The binder covered a broad surface of pantothenate kinase from Lactococcus lactis subsp. cremoris: a pocket lined by glycine-containing loops, an aromatic patch beside it, and flanking helices bearing charged side chains. All structures and effects on binding came from a model, with nothing tested at the bench.

Target sequence: MNEFINFDEISRETWQNLYNTSIAPLTHDELESIRSLNDEISLQDVEDVYLPLIHLLRLYKKNLEDMSYSKGLFLQKIVKTPPLIIGISGSVAVGKSTTARLLQLLLSRAFPKLTVDLVTTDGFLYTTDDLKNMGILDRKGFPESYDMEKLTSFLYHVKNGERFEVPIYSHETYDILPNQSQIIDSPDILIVEGINVLQNPQNQLLYISDFYDFSIYVDADEKLIEKWYLERFDSLLKLAKYDQTNFYHQFTKMPEDKVLNLARETWARVNRVNLREYIEPTRNRAEIILHKAENHHIDKIYLKKF

Starting minibinder, with four helices: MLEFLKELKEEGFTPEQIYALYMNLFHNLSDSGSPEEIIRSQRRARDSGFYSKFLSDIEEILDS

Below, residues numbered up to 64 belong to the binder, and higher numbers to the target. Each design was compared with the parent, the best design up to then.

The first design combined M23F, L25E, D31N and Q42S. M23 had touched Y174, L25 had met T266, V270 and N271, and Q42 had rested against F247 and Y248. Loop residue D31 had hydrogen-bonded to the backbone from A93 to K96 and paired with K96's charge. This was a poorer predicted binder. F23, E25 and S42 found new partners, but N31 left the loop for H171. A neutral amide probably suited that run of backbone NH groups less than a carboxylate did.

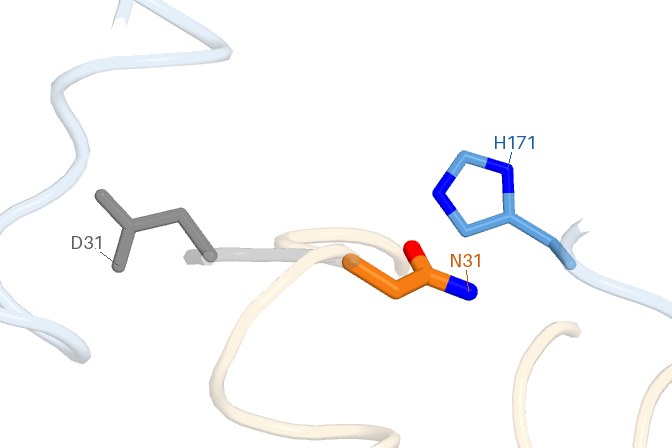
D31N beside target H171, with the old binder laid onto the new pose (old side chain gray, new orange, target blue). In every panel, a dashed line is a polar contact in that particular model; the text follows the consensus of the predictions, so the two can differ.

L5H, Q17L, I38M and E60R came next. L5 had grazed D138, Q17 had met Q250 and F251, I38 had touched L236, and E60 had formed a salt bridge with K132. The result was a much poorer predicted binder. L17 and M38 added contacts, while H5 held none and R60 faced the like charge of K132. Repulsion may have contributed, though no replacement was tested alone.

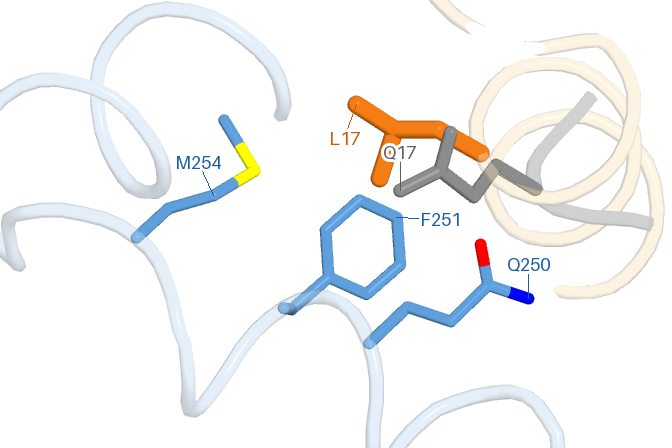
Q17L with target Q250, F251 and M254.

N28M, D31G and P35E altered the end of helix 2 and the stretch beyond. N28 had bonded to A93 and R232 and touched Y229, D31 had gripped the A93–K96 loop, and P35 had lain against S235 and L236. Together they made a poorer predicted binder. E35 gained a salt bridge with R232, but M28 and G31 only brushed that residue. Losing hold of the loop likely outweighed the gain.

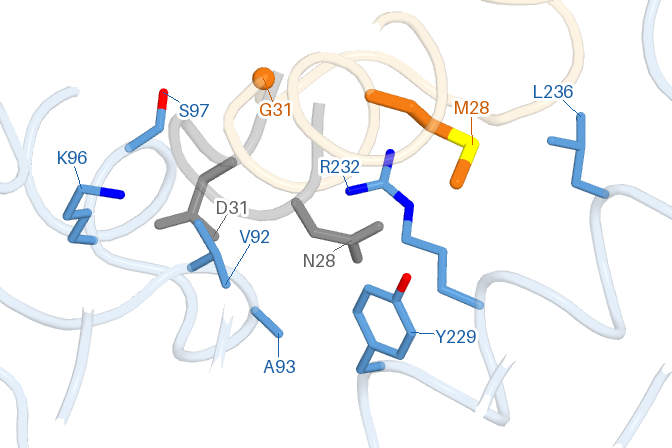
D31G and N28M near target A93, K96, Y229 and R232.

Another design carried N24D, L29F and Q42M. N24 had touched Y248, Q42 had met F247 and Y248, and L29 had sat against G141 and I195, its backbone bonded to K96. It was a poorer predicted binder. D24 hydrogen-bonded to Y248 and M42 kept both aromatic neighbours. F29 reached V92, F142, N271 and N274, but the backbone bonds to K96 and from N28 to A93 disappeared, suggesting that the ring displaced the helix end.

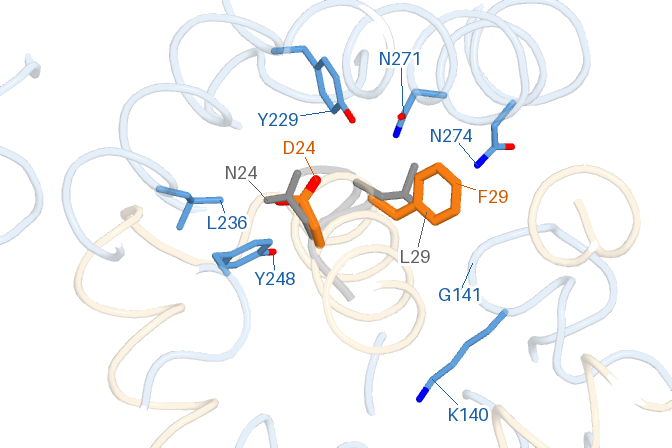
L29F and N24D near target G141, Y248, N271 and N274.

F4M, E7L and F26P followed. In helix 1, F4 had leaned on E265, T266 and R269, and E7 had paired with R269. F26 had nestled among D122, L125, K140, G141, Y169 and H171. A much poorer predicted binder emerged, which the model could not place reliably. Proline both removed a well-surrounded ring and probably disrupted helix 2.

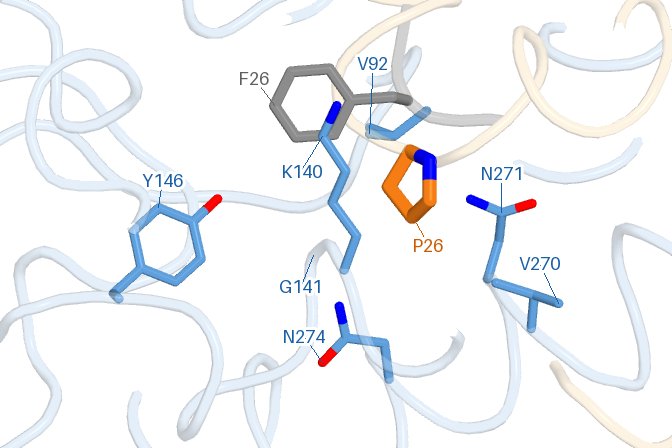
F26P near target K140, G141 and Y146.

Q17Y, S32L, E36L and Q42V replaced polar residues with more hydrophobic ones. Q17 had touched Q250 and F251, S32 had hydrogen-bonded to H171, E36 had met L239, and Q42 had met F247 and Y248. This design was a far poorer predicted binder. Its position on the target was uncertain, leaving no contacts to explain the loss.

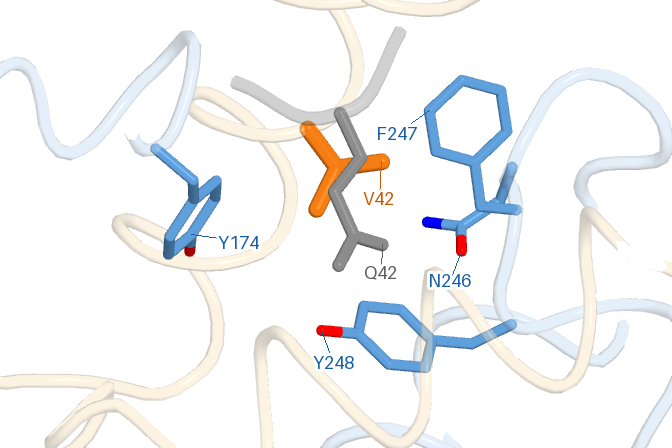
Q42V with target N246, F247 and Y248.

N24D and L29F returned alongside D31N, changing the residues that had met Y248, the G141/I195 pocket and the A93–K96 loop, respectively. The combination was a poorer predicted binder. D24 bonded to Y229, but F29 and N31 only skimmed the target. A bulky ring and a missing carboxylate plausibly loosened the fit in the pocket.

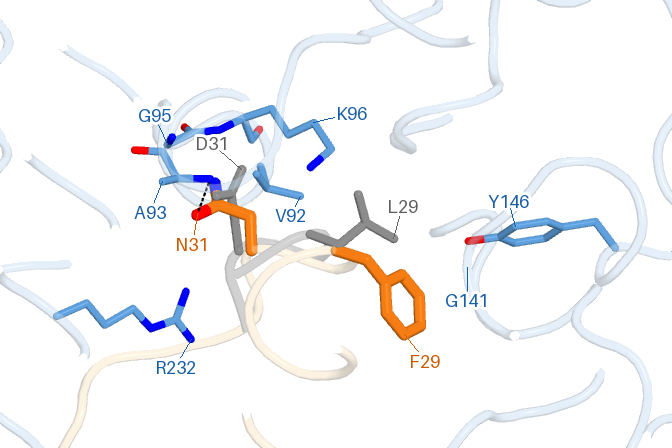
L29F and D31N near target V92, G95, K96 and G141.

A20G, S30K and Q42M were tried together. A20 and Q42 had both rested on F247 and Y248, while S30 had lightly touched K96, S97, D122, H171 and E193. They gave a much poorer predicted binder, with no dependable placement. Glycine may have weakened helix 2, and lysine may have been too long for the space near K96.

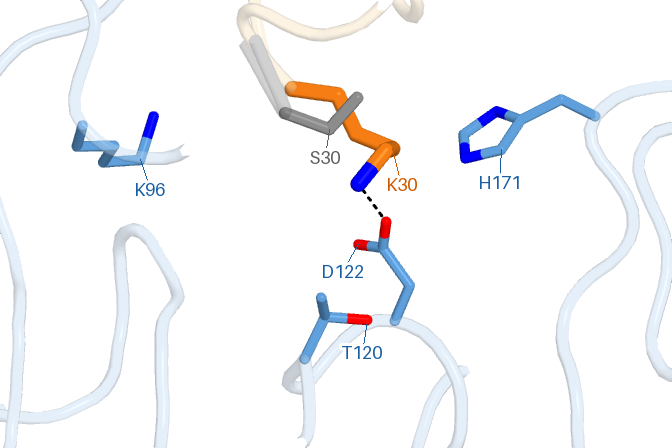
S30K with target K96, D122 and H171.

The next design held M1D, D31Y, S32N and P35S. M1 had touched D138 and V270, D31 the A93–K96 loop, S32 H171, and P35 both S235 and L236. It proved a far poorer predicted binder. The model settled on no clear arrangement, so the cause was uncertain, although tyrosine could hardly have mimicked D31's compact, charged grip.

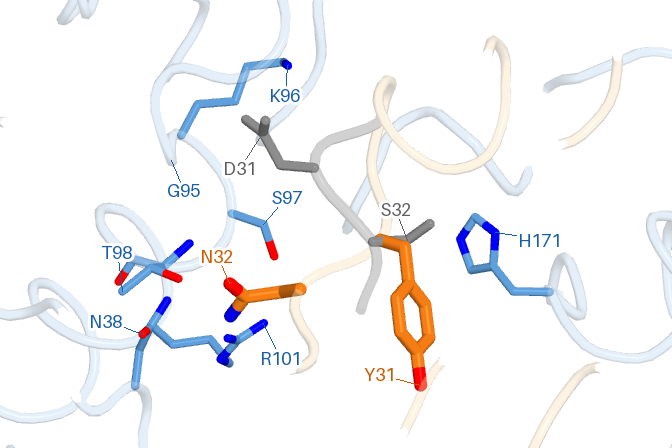
D31Y and S32N near target G95, K96 and H171, with the variant laid onto the parent's pose.

L25A, H27D, N28A and L29Q all lay in helix 2. L25 had met T266, V270 and N271, H27 had met H171 and Y174, N28 had met A93, Y229 and R232, and L29 had sat by G141 and I195. This was a better predicted binder, and it became the parent. Both alanines preserved their positions' backbone bonds, and D27 hydrogen-bonded to H171 and Y174. Q29 retained leucine's contacts and added hydrogen bonds to N274 and the G141 backbone. A slender amide seemed to suit this partly polar pocket, though the credit belonged to the whole set.

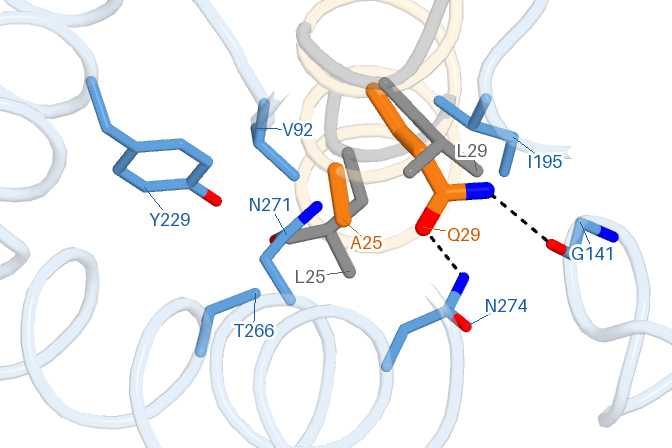
L29Q and L25A near target G141, I195, N271 and N274.

On that parent came Q17M, M23P and D27F. Q17 had touched Q250 and F251, M23 had touched Y174, and D27 had bonded to H171 and Y174. The outcome was a poorer predicted binder. M17 kept its neighbours, but P23 and F27 lost Y174, and A28 lost its bond to A93. A mid-helix proline and the missing polar group were the likelier causes.

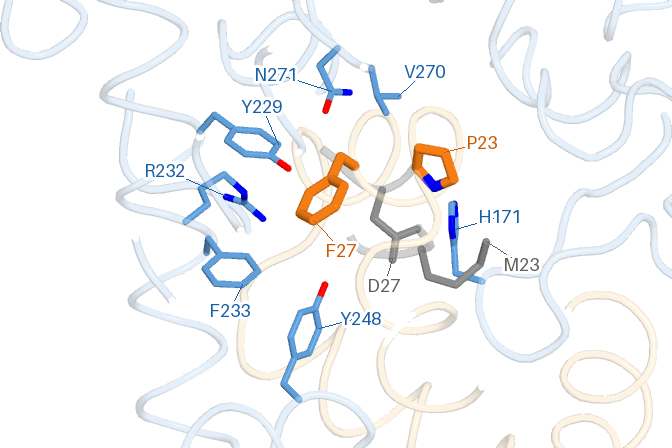
D27F and M23P near target H171, Y248 and N271.

Q17M was then combined with G33L and I39A. Q17 had lain against Q250 and F251, the backbone of loop residue G33 had bonded to R232, and I39 in helix 3 had touched L236 and L239. This design was a much better predicted binder and became the parent. M17 had the same partners as glutamine, A39 kept only L239, and L33 added contact with H171 while retaining the R232 bond. The backbone of S30 now bonded to K96, and Q42 to the backbone of F247. Leucine may have filled a gap while alanine let helix 3 settle, but neither was isolated.

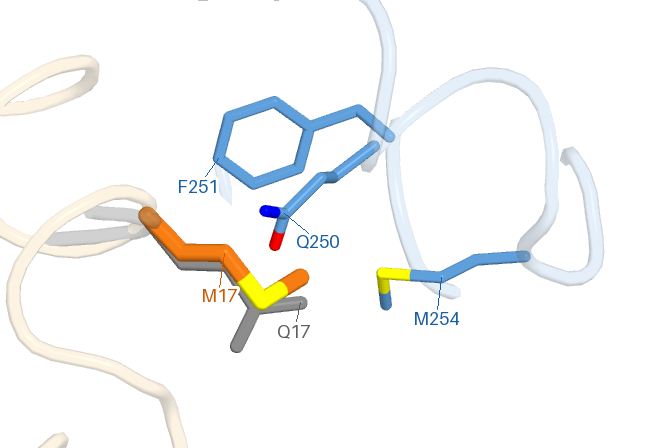
Q17M with target Q250, F251 and M254.

E16P, L21V, A25S and A28T followed. E16 had bonded to Q250, L21 had touched F233 and F251, A25 had met V270 and N271, and A28 had met A93 and Y229. The design was a comparable predicted binder, and the parent stayed. P16 lost the bond, V21 shifted to L262 and T266, S25 behaved like alanine, and T28 traded A93 for V92 and N271. Gains and losses apparently balanced.

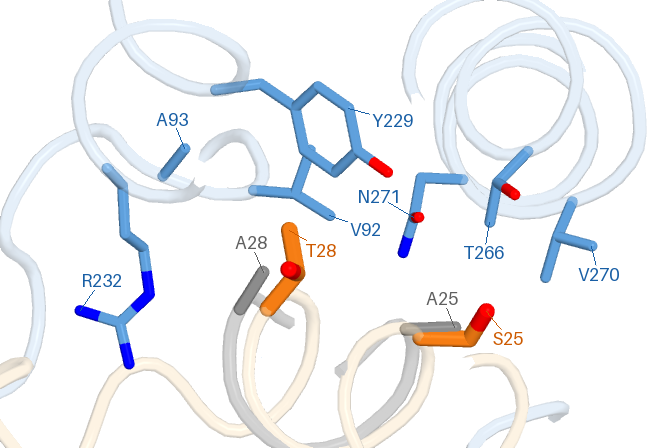
A28T and A25S near target V92, Y229, V270 and N271.

M23Q, A25L, L33V and R44I were also made together. M23 had touched Y174 and F247, A25 had met V270 and N271, L33 had met H171 and R232, and R44 had paired with E172. As a predicted binder, this was about level with the parent, which was kept. Q23 bonded to K140 and Y169, L25 regained T266, and V33 matched leucine's contacts. These may have offset I44's loss of the salt bridge.

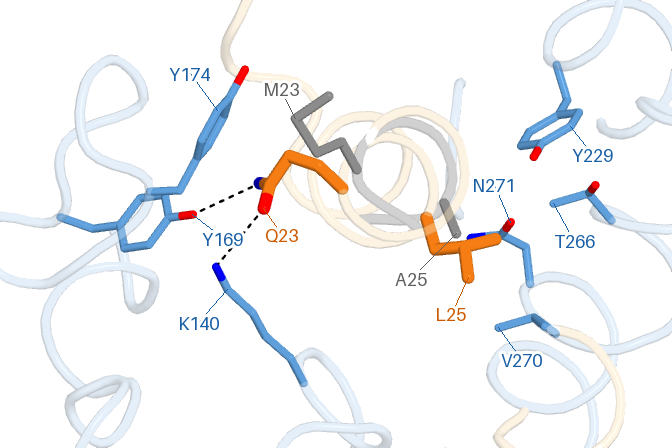
A25L and M23Q near target K140, Y169, T266 and V270.

The best design carried Q17M, L25A, H27D, N28A, L29Q, G33L and I39A, and was a much better predicted binder than the start, with a confidently modelled interface.

Final sequence: MLEFLKELKEEGFTPEMIYALYMNAFDAQSDSLSPEEIARSQRRARDSGFYSKFLSDIEEILDS

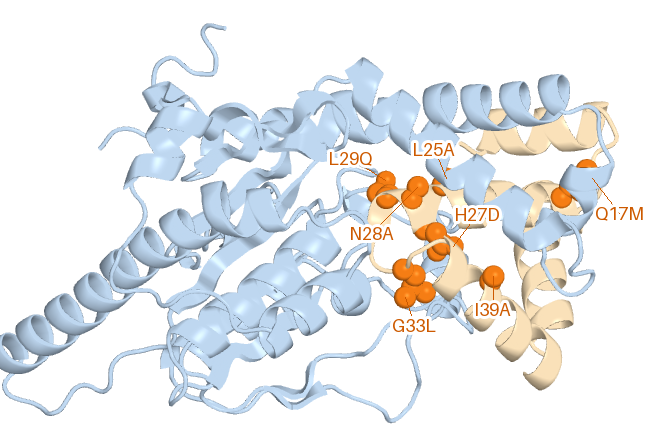
The final complex, with the target pale blue, the binder pale orange and the changed side chains as orange spheres.

The predictions favored a binder with the end of helix 2 and the following loop seated in the target's pocket. That meant aspartate at 31 against the G95–K96 backbone, glutamine at 29 reaching G141 and N274, phenylalanine at 26, a hydrogen-bonding group at 27 for Y174, and small residues at 28, 30 and 32. Position 25 tolerated alanine, serine or leucine. Leucine or valine at 33 covered H171, and the best design had alanine at 39. A20, M17 and Q42 met the F247/Y248/F251 patch, while acidic residues at 57 and 60 faced K132.

Designs fared worse in the predictions when they replaced D31 or Q42, put a ring at 29, placed proline in the middle of helix 2, or set a positive charge beside K132. Because replacements always came in groups, these preferences remained inferences.